Scientist: The target is a CRM domain-containing protein from Bacillota, possibly just one domain of it: MLNNQDKKYLRGLAQNLSPLVQIGKSGLSMNVYDTLDTALEAHELVKVNLLKTAPLETREAAIECAANTHAEVVHIVGRTFILYRRSKENKLGLKK

The starting binder is a nanobody, numbered sequentially along its chain: QVQLQESGGGLVQPGGSLRLSCAASGGTLSDRATSWVRQAPGEGREWVSSISPILGLTFYADSVKGRFTIARDNVKNTLYLLMDSLKSDDTAVYYCAKGAFRSSLGRADHWGQGTQVTVSS

A model of the two together, with the target as the first chain:
């Protein structure tokens, strides 16, 4: 859905975001997915951080979370990744 | 376009077992979460179980944990639900859904037509 121009724009916006979601020793859980769904609808652009105790790699987590929430991966840096999903309100105003 | 067809439902006594199947065509199941969801007469939809796309992580509603097992066969492009120790409360139409997870049932890409499971003596 996102073209490369949109990803570039969203990466710029995301640089100043604080992580809204953290993945810890329990890894990917129903609570993580519920929290992500709520956060994506409220904010559209969500930064996720993997704690050192997380039992999976950042890229794996990013791909699984995106697939489970119908989001797109905007960026992966270190132990963080950024997801985007258009909300009903289209708060960031990106074209479909 | 993906089409989903459930099968394997039927009438069973309490304590019995069934295996539901959901065959997909026109696309793959493995690129999204896939779920079993049930609906009893007069009730809303109740999420039952999900399997994640890449890692194959499985999740269950508390009401079925320990009794039901979800599995996905990527070669056959089929989702399964093994139901053991069935109770009357499990009576419902069972649907498979692609692209849905517990809190995101409204985001499902595709739903099957459903298969009836009836648990009665």
């Amino acid at each position: 859905m996102l073209n490369n121009q949109d990803k570039k724009y969203l990466r710029g916006l995301a640089q100043n975001l604080s992580p809204l979601v953290q993945i810890g020793k329990s890894g990917l859980s129903m609570n993580v997915y519920d929290t992500l769904d709520t956060a994506l609808e409220a904010h559209e652009l969500v930064k996720v951080n993997l704690l050192k105790t997380a039992p999976l790699e950042t890229r794996e987590a990013a791909i699984e979370c995106a697939a489970n929430t119908h989001a797109e991966v905007v960026h992966i840096v270190g132990r963080t990744f950024i997801l985007y999903r258009r909300s009903k309100e289209n708060k960031l105003g990106l074209k479909k | 376009q993906v089409q989903l067809q459930e099968s394997g439902g039927g009438l069973v006594q309490p304590g019995g077992s069934l295996r539901l199947s959901c065959a997909a065509s026109g696309g793959t199941l493995s690129d999204r979460a896939t779920s079993w969801v049930r609906q009893a007469p007069g009730e809303g939809r109740e999420w039952v179980s999900s399997i994640s796309p890449i890692l194959g992580l499985t999740f269950y509603a508390d009401s079925v944990k320990g009794r039901f097992t979800i599995a996905r066969d990527n070669v056959k492009n089929t989702l399964y639900l093994l139901m053991d120790s069935l109770k009357s409360d499990d009576t419902a139409v069972y649907y498979c859904a692609k692209g849905a997870f517990r809190s995101s049932l409204g985001r499902a890409d595709h739903w099957g037509q459903g298969t009836q499971v009836t648990v009665s003596s």

Where do they meet?

Colleague: On a mostly helical surface. The nanobody's CDR2 sits by the target's Glu64, and CDR1 by Asn68 and His70. Binder Trp47, Phe59 and Phe101 surround target Met30, while CDR3 faces the target's acidic Asp34, Asp37 and Glu41. All structures and outcomes here are computed predictions, with no binding measurements behind them.

Scientist: What happens with L57V in CDR2, plus R107K and D109N in CDR3?

Colleague: That step comes out far behind in the prediction. Originally, Leu57 rests on target Leu28, Arg107 forms salt bridges with Asp37 and Glu41, and Asp109 hydrogen-bonds to His70. Lysine may span those acids less well, but the variant has no reliable placement and the causes cannot be separated.

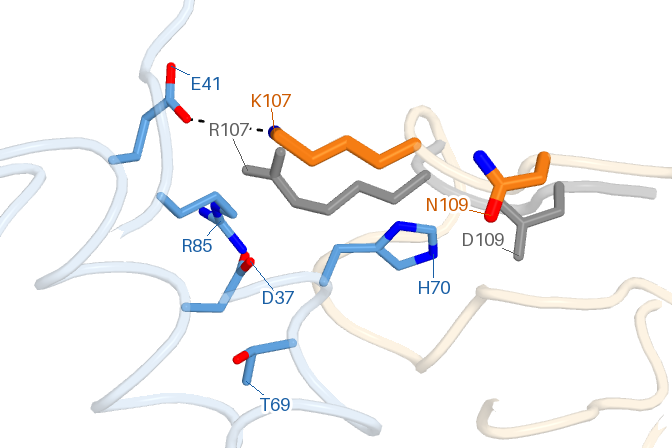
R107K and D109N near target Asp37, Glu41 and His70, with old side chains gray, new ones orange and target residues blue. Only one of the repeated predictions is pictured each time, with dashes for its possible hydrogen bonds; only those that persist from model to model count as bonds in the text.

Scientist: And D31Y in CDR1 with S52A in CDR2?

Colleague: The pair is computed to be strongly unfavorable. Binder Asp31 only grazes target Ala67, whereas Ser52 hydrogen-bonds to Glu64. Alanine lacks the hydroxyl for that bond, a plausible cost, though the new complex is too uncertain to tell.

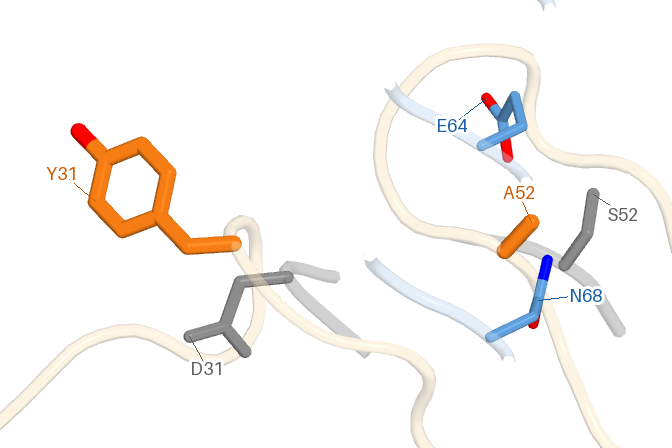
S52A and D31Y with target Glu64 and Asn68.

Scientist: What about R32V in CDR1, with P53T and G56N in CDR2?

Colleague: That variant is less likely to bind, by the model. In the starting design, Arg32 lies against target His70, Pro53 against Glu64 and Ala67, and Gly56 just brushes Glu64. Valine may be too short to reach His70, but no dependable structure shows this.

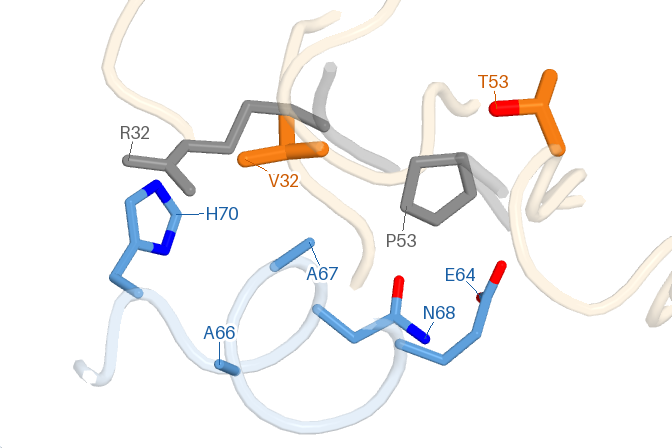
R32V and P53T, laid onto the earlier pose, near target Glu64, Ala67 and His70.

Scientist: How does P53M fare with S103N in CDR3?

Colleague: It is predicted to be deleterious. Methionine puts a long chain where proline fits against the target helix, and asparagine replaces a serine hydrogen-bonded to target Asp34. Either could disturb the fit; the new contacts are unresolved.

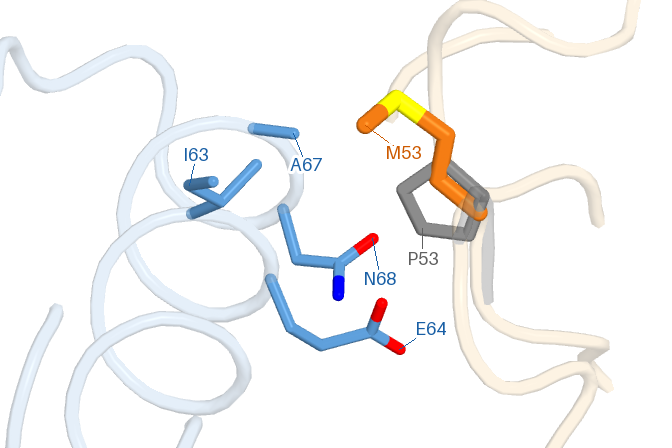
P53M beside target Ile63, Glu64, Ala67 and Asn68.

Scientist: And D109Q alone?

Colleague: It is predicted to be neutral. Aspartate's hydrogen bond to target His70 gives way to simple packing, and binder Arg107 now touches that histidine too. The bond seems dispensable, and the starting design remains the current lead.

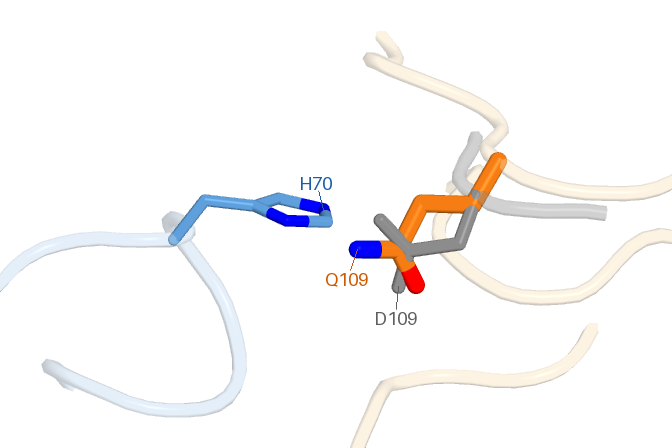
D109Q beside target His70.

Scientist: What do P53V, S103D and S104N do together?

Colleague: They make binding much less likely, by the model, and leave no credible pose. Ser103's partner is target Asp34, so an aspartate there probably meets repulsion. However, proline's packing is also altered, as is Ser104, which skims target Asp37 and Asn68.

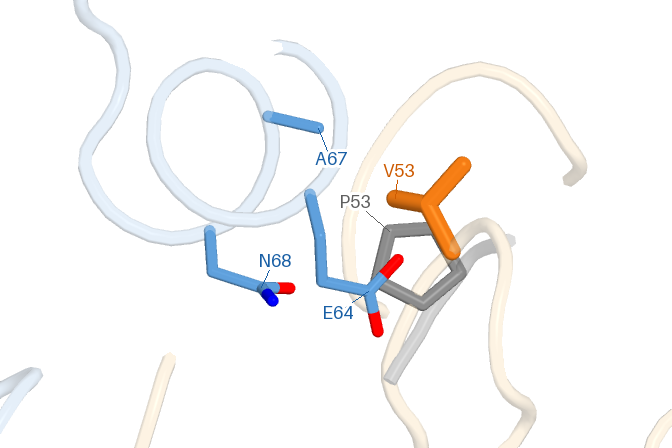
P53V near target Glu64, Ala67 and Asn68.

Scientist: How about R102E and R107Y, both in CDR3?

Colleague: They come out far behind in the prediction, with no settled placement. Arg102 originally pairs with target Asp34, and Arg107 with Asp37 and Glu41. Removing those positive charges and adding a negative one probably suits this acidic patch poorly.

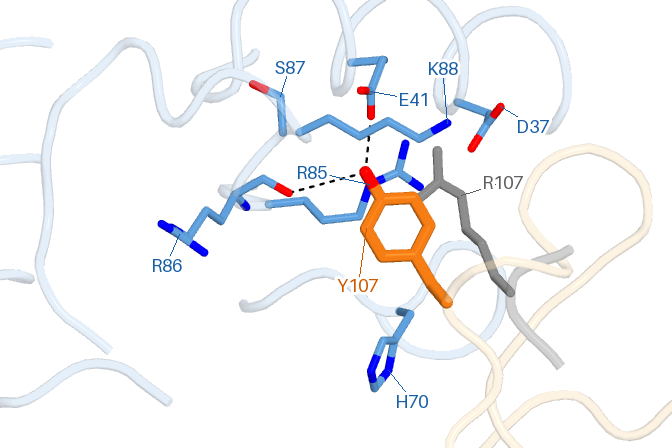
R107Y with target Asp37, Glu41, His70 and Arg85.

Scientist: And P53A with S103R?

Colleague: This step is predicted to be strongly beneficial and becomes the current lead. Arg103 makes a salt bridge with target Asp34, where serine offers a hydrogen bond. Ala53 trades proline's packing for a backbone hydrogen bond to target Asn68, chemically sensible because alanine has the amide hydrogen that proline lacks. Binder Arg32 and Ala33 also gain hydrogen bonds to His70 and Asn68 respectively, and Leu55 reaches target Glu60. Either substitution, or both, could account for the gain.

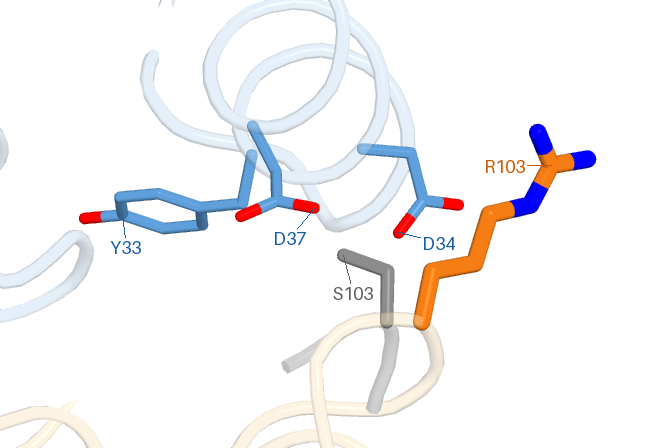
S103R near target Tyr33, Asp34 and Asp37.

Scientist: From there, what about D31I, L55R and S104N?

Colleague: They come out about level in the prediction and are not kept. Ile31, like the aspartate, hardly meets the target. Arg55 gains a salt bridge to target Glu64, and Asn104 a hydrogen bond to Asp37. But binder positions 54 and 55 lose their backbone bonds to Glu64, and Ala33 its bond to Asn68, so gains and losses may cancel.

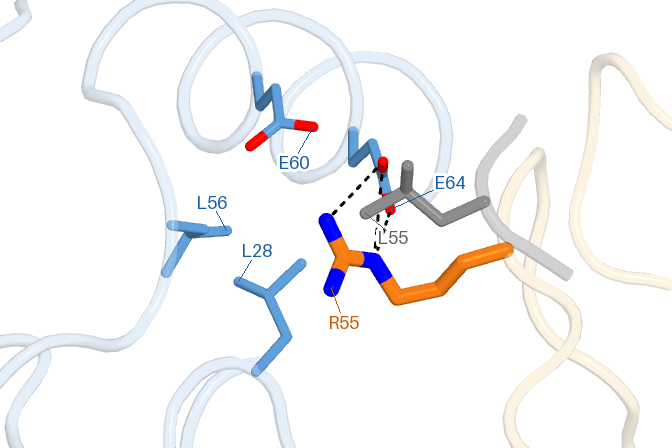
L55R among target Leu28, Leu56, Glu60 and Glu64.

Scientist: And A53L, with G99H and F101Y in CDR3?

Colleague: The combination is computed to be highly unfavorable. In the current lead, the backbones of Ala53 and Gly99 bond to target Asn68 and His70, while Phe101 nestles against target Met30, Tyr33 and Asn68. Every replacement is larger, so crowding is plausible, though the variant cannot be placed reliably.

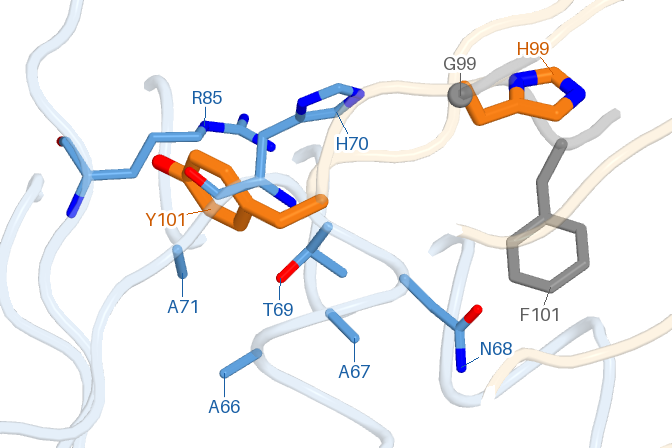
F101Y and G99H, laid onto the earlier pose, near target Asn68, Thr69 and His70.

Scientist: What does L57T do alone?

Colleague: It comes out ahead in the prediction and is carried forward. Leucine touches target Leu28, whereas the smaller, more polar threonine makes no consistent contact. Binder Arg32 gains a hydrogen bond to the backbone of target Ala67, but the contacts at position 57 don't explain the improvement.

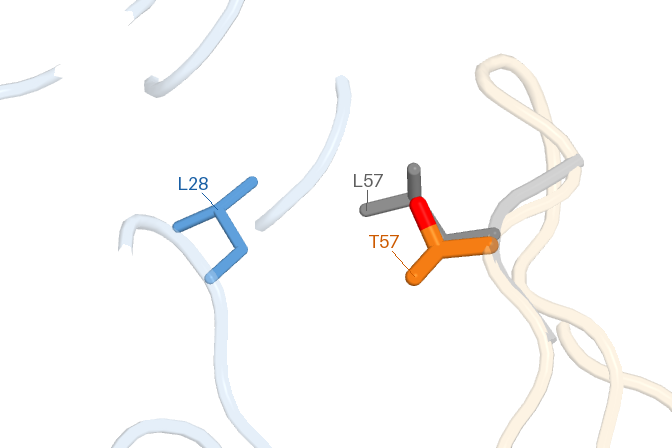
L57T beside target Leu28.

Scientist: And R102K?

Colleague: It is predicted to be deleterious. Arg102 lies along target Met30, hydrogen-bonds to Asn31 and pairs with Asp34; lysine merely brushes Met30. Charge alone seems insufficient in this setting, perhaps because arginine's longer, broader side chain reaches more partners.

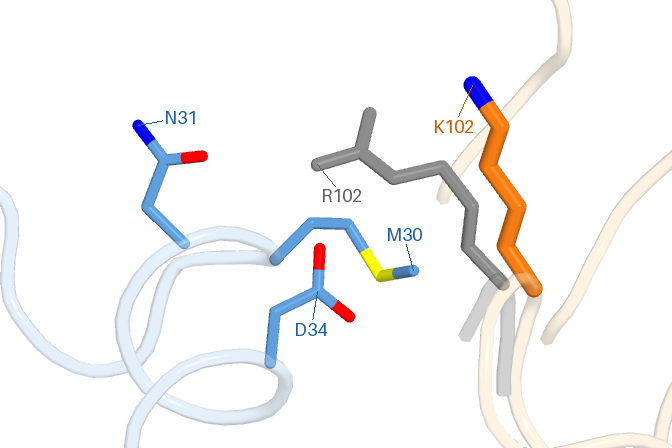
R102K with target Met30, Asn31 and Asp34.

Scientist: What if R102K comes with A33I in CDR1?

Colleague: That is also less likely to bind than the current lead, by the model. Ile33 keeps alanine's backbone bond to target Asn68 and adds packing there, while binder Ile54 reaches Ala67 and Phe101 reaches Asp37. Lys102 rests on target Met30 but lacks arginine's polar contacts, a loss that may outweigh the additions.

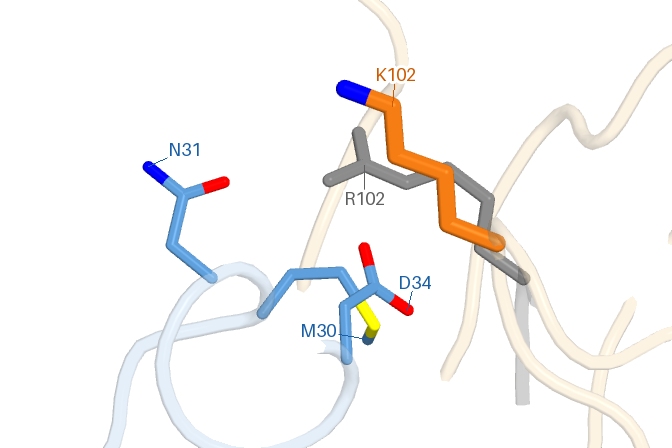
R102K near target Met30, Asn31 and Asp34.

Scientist: How do A33Y, R102S and R103Y fare?

Colleague: They come out far behind in the prediction, with no trustworthy pose. The step removes both arginines facing target Asp34 and puts a bulky ring where alanine sits beside target Asn68. Lost charge, crowding or both could be responsible.

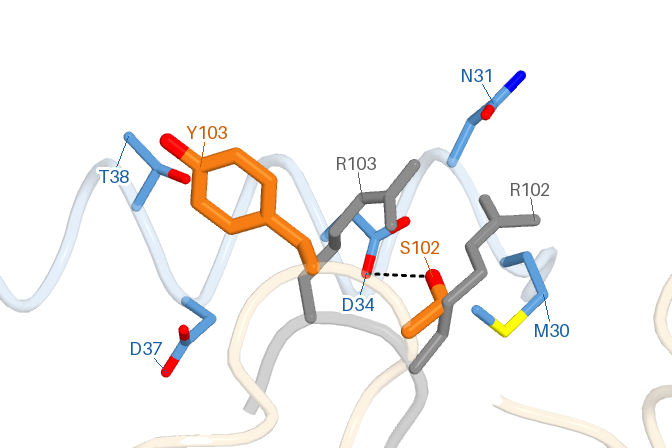
R102S and R103Y near target Met30, Asn31, Asp34 and Asp37.

Scientist: And A33I, R102K and S104N together?

Colleague: This step is computed to be favorable, and all three enter the current lead. Ile33 now touches target Met30 as well as Asn68, Lys102 makes a backbone hydrogen bond with Asp34, and binder Phe59 reaches target Leu28. Only S104N distinguishes this from the earlier pairing of A33I and R102K, so it makes the difference in this background. Yet Asn104, like serine, scarcely meets target Asp37. Its effect may be indirect, through the shape of CDR3.

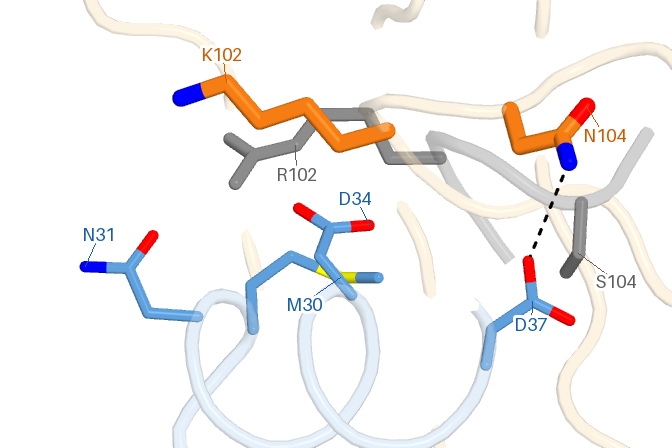
R102K and S104N with target Met30, Asn31, Asp34 and Asp37.

Scientist: What about I33P?

Colleague: It is predicted to be strongly deleterious. Proline still touches target Asn68 but loses the Met30 contact and, lacking an amide hydrogen, the backbone bond to Asn68. Binder Ile54, Phe59 and Phe101 also slip off target Ala67, Leu28 and Asp37. Despite some new contacts, this suggests that position 33 helps seat the wider interface.

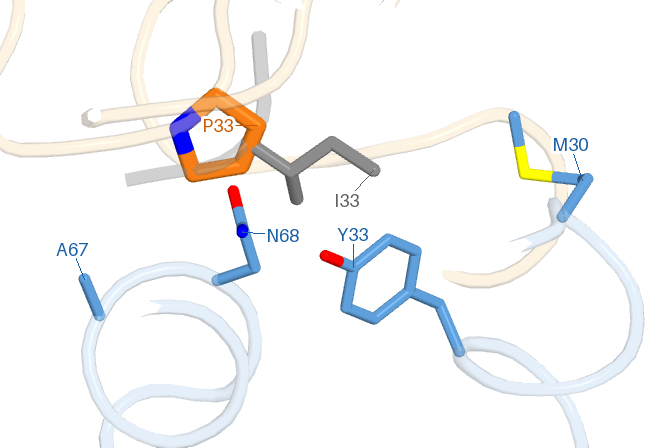
I33P among target Met30, Tyr33, Ala67 and Asn68.

Scientist: And I33A with A53N?

Colleague: That variant is much less likely to bind, by the model, and its placement is uncertain. Both positions bond through their backbones to target Asn68 in the current lead. Earlier leads tolerate Ala33, which casts suspicion on Asn53 without isolating it.

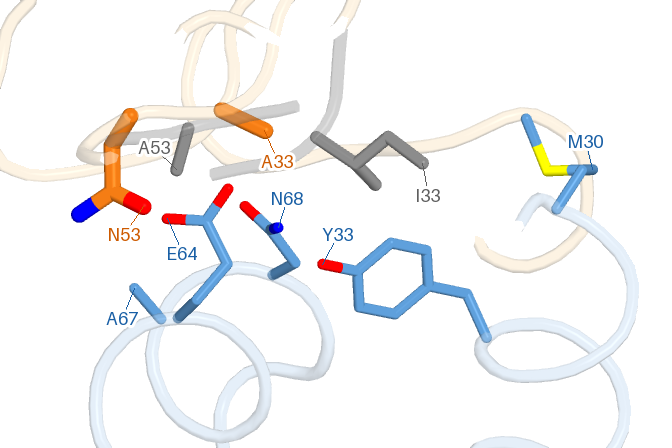
I33A and A53N near target Met30, Glu64 and Asn68.

Scientist: What happens with I33V and R103L?

Colleague: They are computed to be very unfavorable. Valine holds on to target Asn68 but misses Met30. Leucine keeps the packing and backbone bond at target Asp34 but cannot form the salt bridge, and binder Lys102 and Arg107 lose contacts too. Both reach and charge may matter.

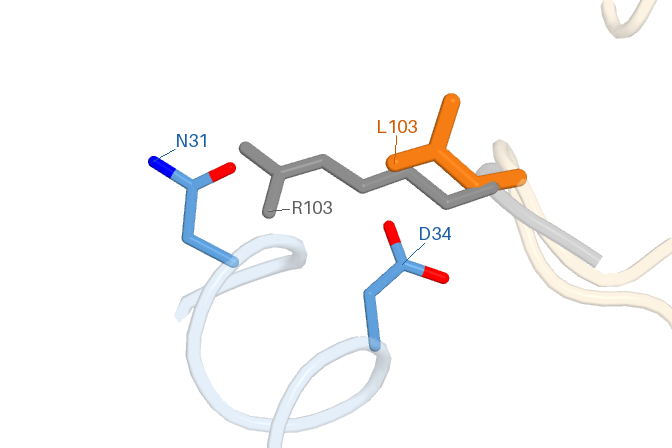
R103L beside target Asn31 and Asp34.

Scientist: And I33P, F101R and R103F?

Colleague: They fall far behind in the prediction. Arg101 gains salt bridges with target Asp34 and Asp37 but gives up phenylalanine's contact with Met30. Phe103 loses the Asp34 salt bridge, and Pro33 again loses Met30 and the bond to Asn68. The new charge pairs apparently cannot compensate.

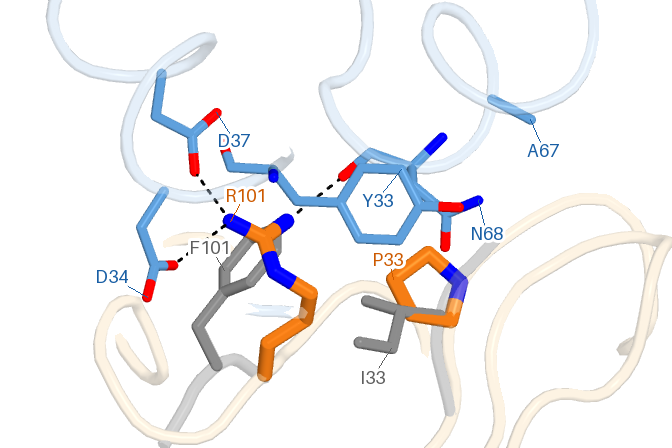
F101R and I33P, with the old binder laid onto the new pose, near target Tyr33, Asp34, Asp37 and Asn68.

Scientist: Which design is best overall?

Colleague: The one carrying A33I, P53A, L57T, R102K, S103R and S104N. Its interface is confidently modelled, and it is predicted to be far more likely to bind than the start: QVQLQESGGGLVQPGGSLRLSCAASGGTLSDRITSWVRQAPGEGREWVSSISAILGTTFYADSVKGRFTIARDNVKNTLYLLMDSLKSDDTAVYYCAKGAFKRNLGRADHWGQGTQVTVSS

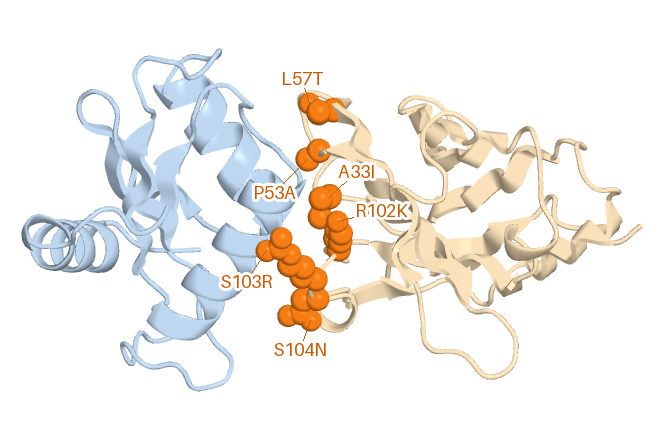
The final complex, with the target pale blue, the binder pale orange and side chains that differ from the start as orange spheres.

Scientist: What does this target want from a binder?

Colleague: The predictions favor a positive CDR3, with Arg103 facing target Asp34 and Arg107 facing Asp37 and Glu41. They favor hydrophobic cover for target Met30 from binder Ile33, Trp47, Phe59 and Phe101. Binder Ile33 and a small Ala53 offer backbone hydrogen bonds to target Asn68, while Ser52, Ile54 and Leu55 hold target Glu64. Threonine is preferred to leucine at binder position 57, and Lys102 comes out ahead only alongside Ile33 and Asn104. The predictions disfavor proline at binder position 33 and, with less certainty because the substitutions come in groups, larger side chains at 53 and acidic or uncharged replacements for the basic residues of CDR3.